# Editing a minibinder against a CoA-binding protein

The target is a CoA-binding protein from Desulfobacter postgatei.

Target sequence: MIQGIVDLAVVTAPINQVPQIIEACAEKGAAGAVIISGGGRETGDQGARIEIQIKAAAGQSGMRIIGPNCIGIAHPPSNLNASHMPGTPAQGRIAFLSQSGSVCASVMDLAEKENLGFSHIVSLGSMLDVDFADMIDYLGVERGVDSVIMYMENMTRIRSFMSAAREVSRIKPVICLKSGLAGTAVYHPGERTGADPSGKARRCRTHEGLF

Starting binder: SYERVTLTYDPKTNKLTARGTDKDGKEEELKSVELPKGWVLDIDENFLIIDVSNLPKDKQVAVIGLILEALKKA

A model of the two together, with the target as the first chain:
Amino acid sequence: MIQGIVDLAVVTAPINQVPQIIEACAEKGAAGAVIISGGGRETGDQGARIEIQIKAAAGQSGMRIIGPNCIGIAHPPSNLNASHMPGTPAQGRIAFLSQSGSVCASVMDLAEKENLGFSHIVSLGSMLDVDFADMIDYLGVERGVDSVIMYMENMTRIRSFMSAAREVSRIKPVICLKSGLAGTAVYHPGERTGADPSGKARRCRTHEGLF
Amino acid sequence: SYERVTLTYDPKTNKLTARGTDKDGKEEELKSVELPKGWVLDIDENFLIIDVSNLPKDKQVAVIGLILEALKKA
């Protein structure tokens, strides 16, 4: 793998503008997007249709999507903060994945008070594209990651999740906190406070391998 | 500085224990934390599913904090 700077789009625009933004980012060669925007499937059929458009726009280029309806991601070892949270968390060797944006934010606050560090913090949101199984497979081979902890409300791709978790757990602790019954939890990633509600995406750099 | 960290869960005591193995192969117990009442499914030595659905959210976050502390290493 050639190490280099990989463009990452961070999108906070109203959800109805996001498909066009993703198309534009894909044309400019962005490797991935973190879509913090809410208003997707959690709001009903129209939101779900917009998510289909978003996935189609990204799929044409092979761009990967985290979200929508999340608070973003952070990678403290590279000082990357592509999230709604102020400040990059302390560096550590624990990866934390959360389906709930509010739990993710609370865990970050707790970790700051307790001087706990992370290799990765990933708010997955609706998991339109990247999900727990995808992240576990990726984190399993990351040398800077000693353990993976996740907060899950409901599960998609159960066989893939179990397969990835069992494989990685042979060499790293994998701990899943399950908060809701399958398919019954309502996911709320928190409020949208982006500086660019007009649909502009902010660009962040990341290391190869995360996207 | 350990080469490997292993987690185990004891359902009799509700204790989650981290153990480190150094480069000489010596194991030592690093940290033990007692989890609140809940459902724990210990699928493999290093793979745990902890049912926190019966806890209010602030206690769910506290359980995450306990696990983070146990995995912090030393």
């Amino acid at each position: 793998m050639i190490q280099g700077i990989v463009d990452l789009a961070v999108v906070t625009a109203p959800i109805n503008q996001v498909p066009q933004i993703i198309e534009a980012c894909a044309e400019k060669g962005a490797a991935g997007a973190v879509i913090i925007s809410g208003g997707g499937r959690e709001t009903g059929d129209q939101g779900a249709r917009i998510e289909i458009q978003i996935k189609a726009a990204a799929g044409q280029s092979g761009m990967r999507i985290i979200g929508p309806n999340c608070i973003g991601i952070a990678h403290p070892p590279s000082n990357l903060n592509a999230s709604h949270m102020p400040g990059t968390p302390a560096q550590g060797r624990i990866a934390f994945l959360s389906q709930s944006g509010s739990v993710c934010a609370s865990v970050m606050d707790l970790a700051e008070k307790e001087n706990l560090g992370f290799s990765h913090i990933v708010s997955l949101g609706s998991m339109l594209d990247v999900d727990f199984a995808d992240m576990i497979d990726y984190l399993g081979v990351e040398r800077g990651v000693d353990s993976v902890i996740m907060y899950m409300e409901n599960m998609t791709r159960i066989r893939s999740f179990m397969s990835a978790a069992r494989e990685v757990s042979r060499i790293k602790p994998v701990i899943c906190l399950k908060s809701g019954l399958a398919g019954t939890a309502v996911y709320h990633p928190g409020e949208r406070t982006g500086a660019d509600p007009s649909g502009k995406a902010r660009r962040c750099r990341t290391h190869e391998g995360l996207f | 500085s350990y080469e490997r960290v292993t987690l185990t869960y004891d359902p009799k005591t509700n204790k989650l224990t981290a153990r480190g193995t150094d480069k000489d192969g010596k194991e030592e117990e690093l940290k033990s934390v007692e989890l609140p009442k809940g459902w724990v499914l210990d699928i493999d030595e290093n793979f745990l599913i902890i049912d926190v659905s019966n806890l209010p959210k602030d206690k769910q976050v506290a359980v995450i904090g306990l696990i983070l502390e146990a995995l912090k290493k030393a």

Every structure and outcome here is a computed prediction, not a laboratory measurement.

## Asn46Phe + Ile50Val + Asp51Ser

The binder's Asn46 hydrogen-bonds to the backbone of target Ser169, Ile50 pairs with the target's strand, and Asp51 grazes target Lys178. Per the model, these edits probably impair recognition, so the starting design remains the baseline. Strand pairing survives, and Phe46 reaches target Arg170, but its ring cannot make asparagine's hydrogen bond, which may contribute.

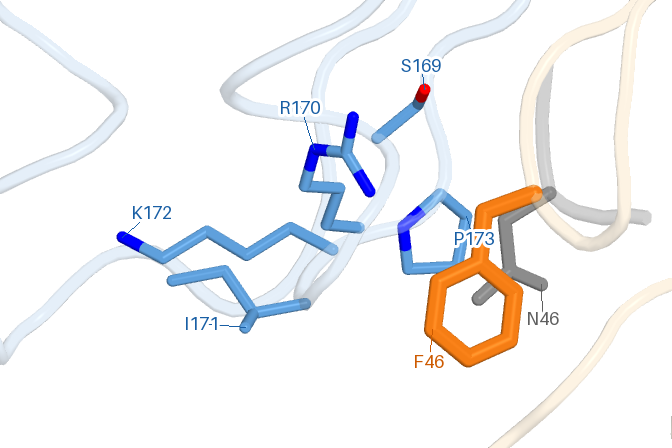
Asn46Phe beside target Ser169 and Arg170, with the old side chain gray, the new one orange and target residues blue. Throughout, dashed lines are the polar contacts of just the one model drawn; a bond that most other predictions lack is treated as absent in the text.

## Arg4Glu + Ile64Lys + Leu68Met

Arg4 is peripheral, while the binder's helix sets Ile64 against target Phe96, Val107 and Leu177, and Leu68 against Ile94, Leu116, Phe118 and Ile149. The edits render the binder far less sticky in the prediction, and are dropped. Lys64 loses target Phe96 and Val107, and Met68 loses Ile94. Putting a charge into this greasy surface is the likeliest cost.

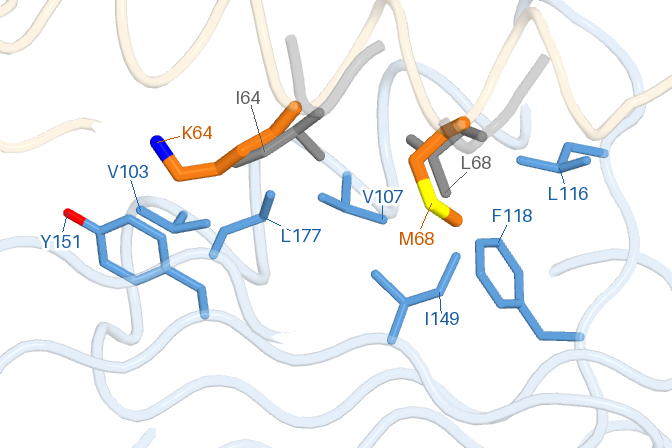
Ile64Lys and Leu68Met near target Val107, Phe118 and Leu177, old binder superposed.

## Val5Ile + Asp42Ser + Ile43Met

Val5 brushes target Pro173, Ile43 brushes target Met162, and Asp42 has no steady partner. Following these edits, the modelled complex is about equally stable, and the baseline stays. The larger Ile5 rests on target Pro173 and Asp146, but Met43 makes no lasting contact and binder Leu71 loses target Ile94, so small changes may cancel.

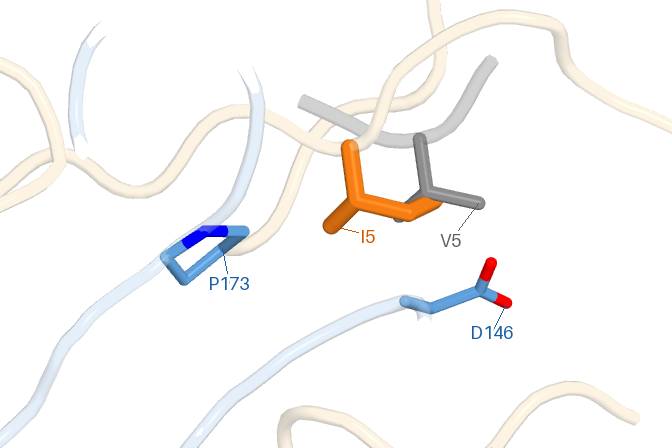
Val5Ile beside target Asp146 and Pro173.

## Val5Ile + Asn14Arg + Asp42Ser

Of these binder residues, only Val5 reaches the target, lightly, at Pro173. The model suggests that this combination enhances recognition, and it becomes the baseline. Ile5 settles against target Pro173, and binder Ile50 gains target Ile175. Because the previous design shares two edits, the difference lies in adding Arg14, which touches nothing on the target, or keeping Ile43.

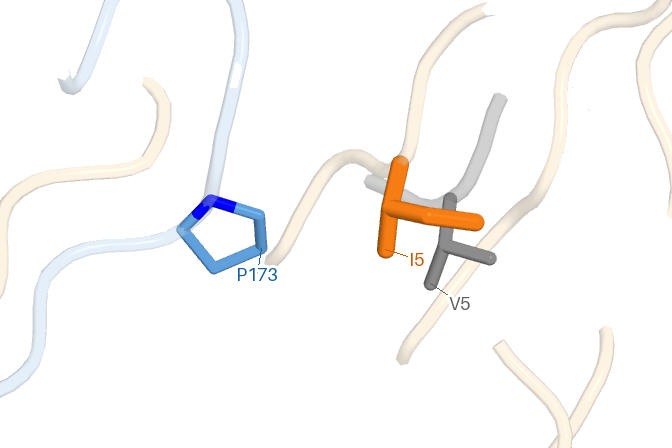
Val5Ile beside target Pro173.

## Ile49Val + Leu71Ile + Ala74Lys

Leu71 sits on target Ile94 and Ile149, Ile49 skims target Cys176 and Lys178, and Ala74 skims target Arg93 and Asp146. The edited binder is predicted to be less sticky and is set aside. Ile71 keeps both partners, Lys74 finds none, and binder Ile50 loses target Ile175. Isoleucine's branching may suit the helix less well, though the contacts say little.

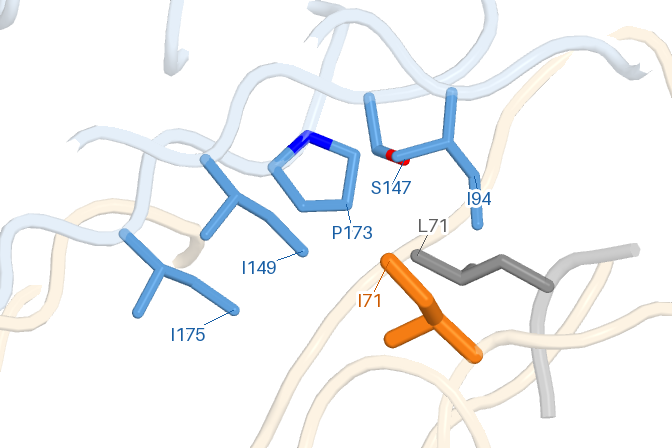
Leu71Ile near target Ile94 and Ile149.

## Ile49Tyr + Gly65Ser + Leu68Phe

Ile49 and Gly65 only graze the target, whereas Leu68 lies within its hydrophobic patch. With these edits the computed complex is less stable, so the baseline holds. Tyr49 now lies against target Cys176 and Lys178, Ser65 meets Leu110, and Phe68 keeps leucine's partners. Added bulk may disturb the fit, since binder Ile50 loses target Ile175.

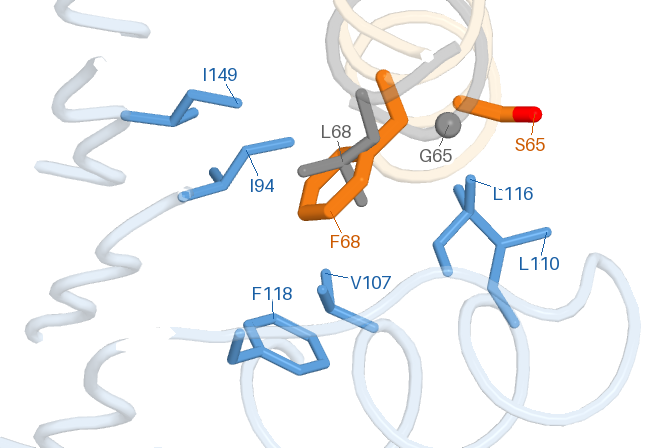
Gly65Ser and Leu68Phe near target Leu110, Leu116 and Phe118.

## Leu7Phe + Asp44Leu + Lys72Val

Leu7 covers target Pro173 and Ile175, Asp44 forms a salt bridge with target Arg166, and Lys72 leans on target Leu116. Recognition probably suffers, according to the model, and the edits are discarded. Phe7 and Val72 keep the same neighbors, but Leu44 can only rest against the arginine. Losing the charge pair is one plausible cost.

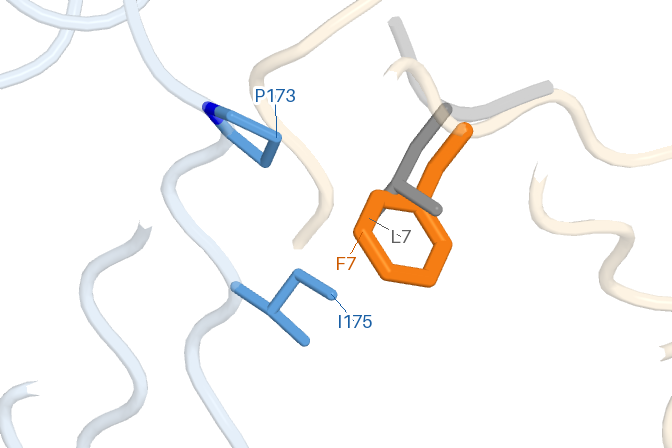
Leu7Phe beside target Pro173 and Ile175.

## Trp39Val + Ile43Met + Ile49Val

Trp39 has no steady target contact, Ile43 now touches target Met162, and Ile49 skims target Cys176 and Lys178. These edits make the binder stickier in the prediction and are carried forward. Val49 meets target Tyr187 and binder Ile64 gains target Tyr151, while Met43 leaves Met162. Both Met43 and Val49 appeared in earlier designs that brought no gain, so credit is hard to assign.

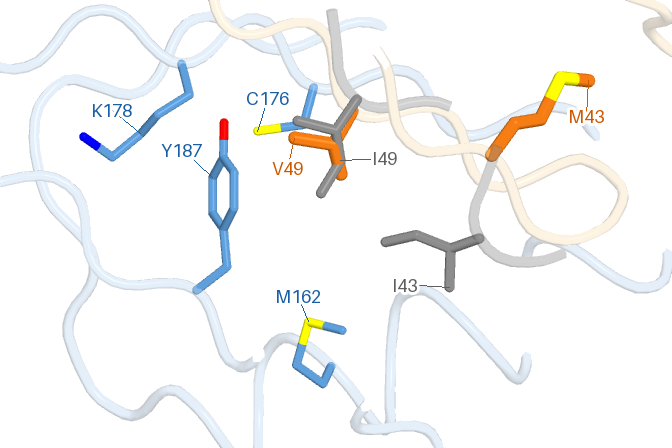
Ile43Met and Ile49Val with target Met162, Cys176 and Tyr187.

## Asp51Met + Gln60Leu + Ile67Val

Asp51 grazes target Lys178, Gln60 hydrogen-bonds to target Tyr151, and Ile67 contacts target Ile149 and Ile175. After these edits the predicted complex is less stable, and the baseline stands. Met51 lies along the lysine and Val67 keeps its partners, but Leu60 cannot bond to the tyrosine hydroxyl. That loss may outweigh new hydrogen bonds elsewhere.

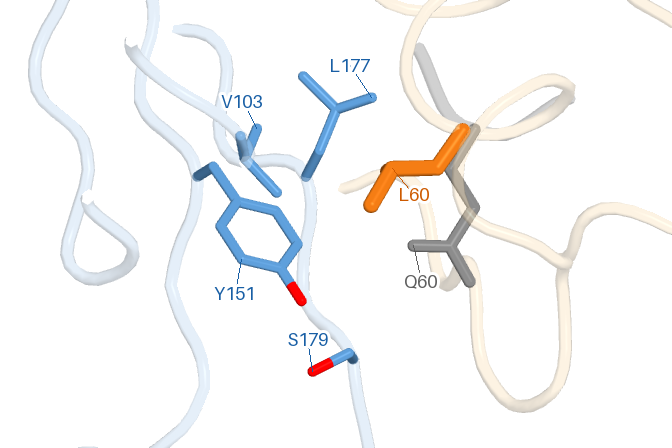
Gln60Leu near target Tyr151 and Leu177.

## Leu48Glu + Ile64Met + Glu69Asp

Leu48 pairs with the target's strand and covers its Ile175, Ile64 fills the hydrophobic patch, and Glu69 sits near the like-charged target Glu114. Per the model, recognition is probably much impaired, so none is kept. Met64 retains isoleucine's partners and Asp69 escapes the repulsion. Glu48 keeps the backbone bonds but loses target Ile175, making a carboxylate in nonpolar surroundings the main suspect.

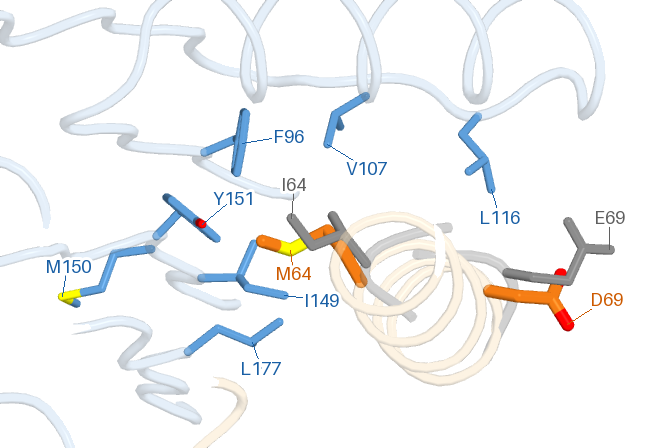
Ile64Met and Glu69Asp near target Phe96, Val107 and Leu116.

## Arg4Ile + Phe47Asn + Leu71Ile

Phe47 nestles among target Phe161, Met162, Ala165, Arg166 and Val174; Leu71 touches target Ile94, Ile149 and Ile175; Arg4 is marginal. The modelled binder becomes far less sticky, and the edits are dropped. Asn47 hydrogen-bonds to target Ser169 but gives up Phe161, Arg166 and Val174, and binder Asn46 loses its strand pairing. The ring probably anchors this end of the strand.

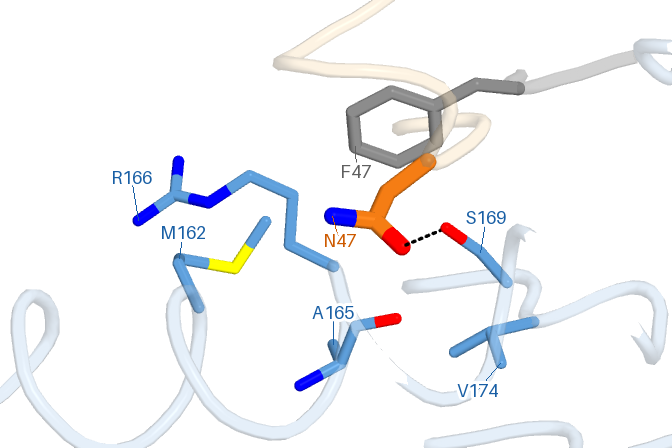
Phe47Asn near target Met162, Ala165 and Ser169, old binder superposed.

## Lys57Arg + Leu68Ile + Leu71Asp

Lys57 rests on target Val103, while Leu68 and Leu71 share target Ile94 and Ile149. Following these edits, the complex is predicted to be much less stable, leaving the baseline unchanged. Arg57 gains a salt bridge to target Glu153 and Asp71 bonds to target Ser147, but both Ile68 and Asp71 lose Ile149. The new polar contacts apparently cannot replace that hydrophobic packing.

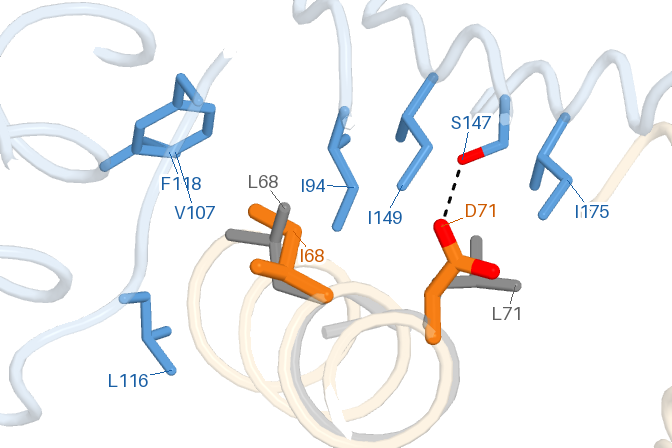
Leu68Ile and Leu71Asp near target Ile94, Ser147 and Ile149.

## Asn46Asp + Leu48Met + Val52Leu

All three binder residues pair with the target's strand, and their side chains touch its Pro173, Ile175 and Ser179 respectively. The model indicates poorer recognition, so the edits are not retained. Asp46 forms a salt bridge with target Arg170 but loses its backbone bond to Val174, and those three side-chain contacts disappear. The strand probably sits less snugly.

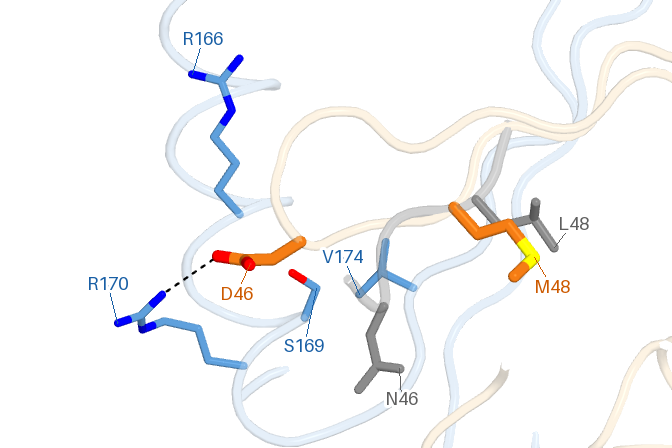
Asn46Asp and Leu48Met near target Arg170 and Val174, old binder superposed.

## Asn46Leu + Phe47Leu + Asp51Asn

Asn46 touches target Ser169 and Pro173, Phe47 sits between the target's helix and strand, and Asp51 is marginal. These edits render the binder far less sticky in the calculation and are discarded. Leu46 preserves the pairing, but Leu47 reaches only target Ala165 and Val174. Hydrophobicity alone seems insufficient without the ring's reach.

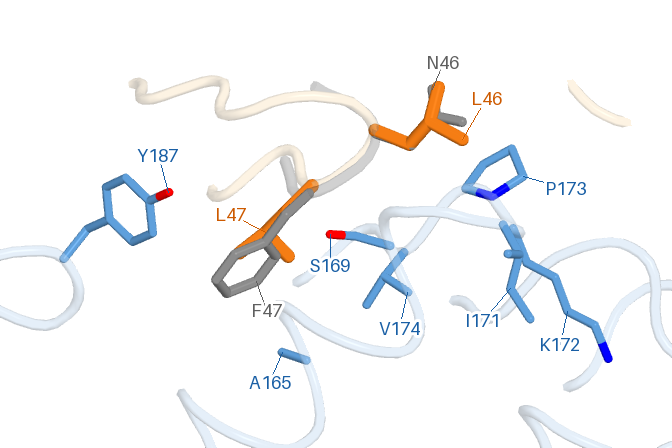
Asn46Leu and Phe47Leu near target Ala165, Pro173 and Val174.

## Asn46Leu + Ile50Ala + Lys57Arg

Asn46 and Ile50 pair with the target's strand, and Lys57 touches target Val103. The resulting complex is computed to be less stable, and the baseline remains. Backbone bonds persist and Arg57 again finds target Glu153, so the contacts offer no clear explanation. Leu46 recurs here with a milder loss, consistent with Phe47Leu doing much of the previous damage.

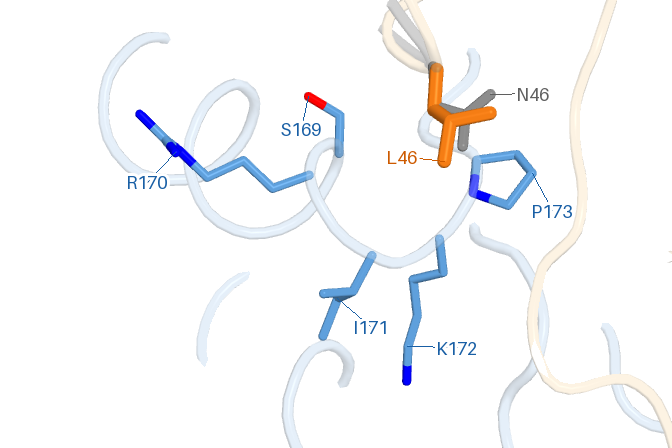
Asn46Leu beside target Ser169, Ile171 and Pro173.

## Thr21Val + Glu34Lys + Glu45Lys

Thr21 and Glu34 have no steady target partners, and Glu45 brushes target Arg170. Per the model, these edits probably enhance recognition, and they form the new baseline. None of the new side chains holds the target. Binder Asn46 regains its bond to target Ser169, Ile50 meets target Leu177, and Leu71 meets target Ser147, suggesting an indirect effect on seating.

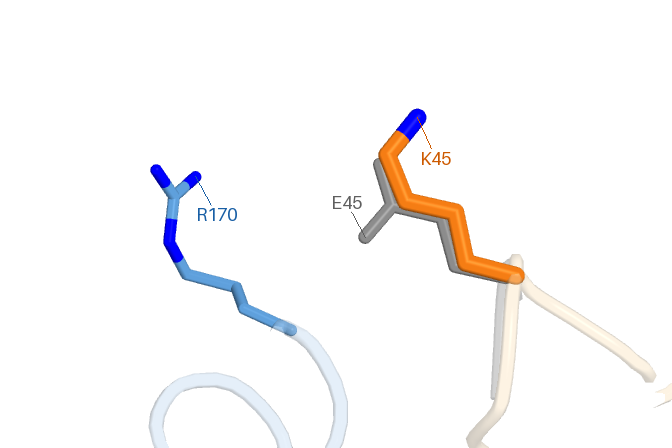
Glu45Lys near target Arg170.

## Ile5Phe + Lys57Asn + Ala74Glu

Ile5, Lys57 and Ala74 touch target Pro173, Val103 and Asp146 respectively. The edited binder is less sticky in the prediction and is set aside. Phe5 gains a backbone bond to target Ile171, but the pose shifts, Asn57 and Glu74 lose contact, and binder Ile50 and Ile67 leave target Leu177. The gain at the edge may come at the center's expense.

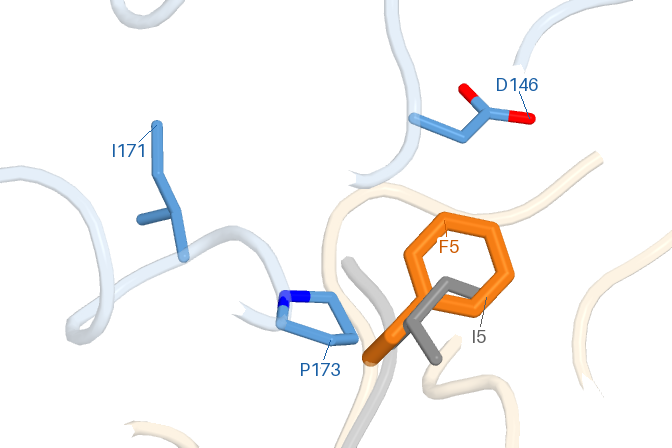
Ile5Phe near target Asp146, Ile171 and Pro173, old binder superposed.

## Ile50Lys + Leu68Val + Leu71Asn

Ile50 touches target Leu177, and both leucines cover target Ile94 and Ile149. Following these edits, the predicted complex is far less stable, and they are dropped. The model cannot place the binder reliably, so new contacts cannot be read. Weakening the hydrophobic surfaces of strand and helix together is the likely cause.

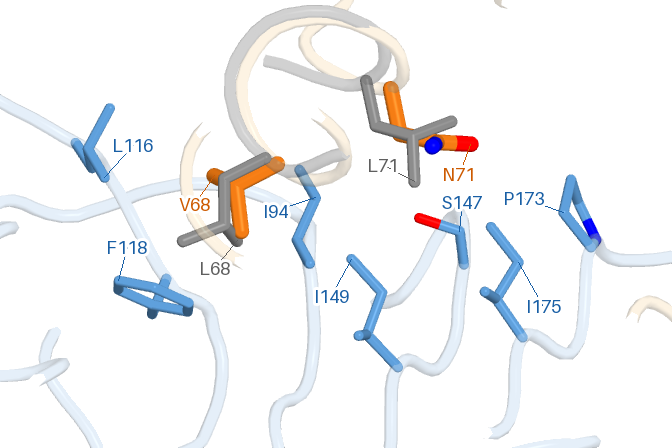
Leu68Val and Leu71Asn with target Ile94, Phe118 and Ile149.

## What the target wants

The best design is the baseline reached with Thr21Val + Glu34Lys + Glu45Lys, which also carries Val5Ile + Asn14Arg + Asp42Ser and Trp39Val + Ile43Met + Ile49Val. It is predicted to bind far better than the start, with a confidently modelled interface.

Final binder: SYERITLTYDPKTRKLTARGVDKDGKEEELKSVKLPKGVVLSMDKNFLVIDVSNLPKDKQVAVIGLILEALKKA

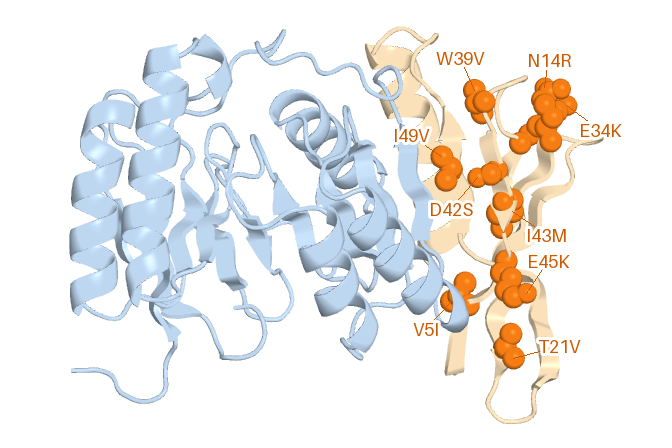
The final complex, target pale blue and binder pale orange, with side chains that differ from the start as orange spheres.

The predictions favor a binder strand, residues 46 to 52, paired with target Val174 through Lys178. It does best with asparagine at 46, a large aromatic ring at 47, and aliphatic side chains at 48, 50 and 52. Alongside, the binder's helix should lay Ile64, Ile67, Leu68 and Leu71 across the hydrophobic surface formed by target Ile94, Phe96, Phe118, Ile149 and Leu177, with Gln60 bonding to target Tyr151. Binder Ile5 and Leu7 cover target Pro173.

Because edits come in groups, these preferences are inferences. The predictions argue against shrinking binder Phe47, placing charges at 48, 50, 64 or 71, or trading hydrophobic packing for salt bridges. Even conservative swaps in this core accompany losses, while every gain leaves it intact and changes the rim or residues away from the target.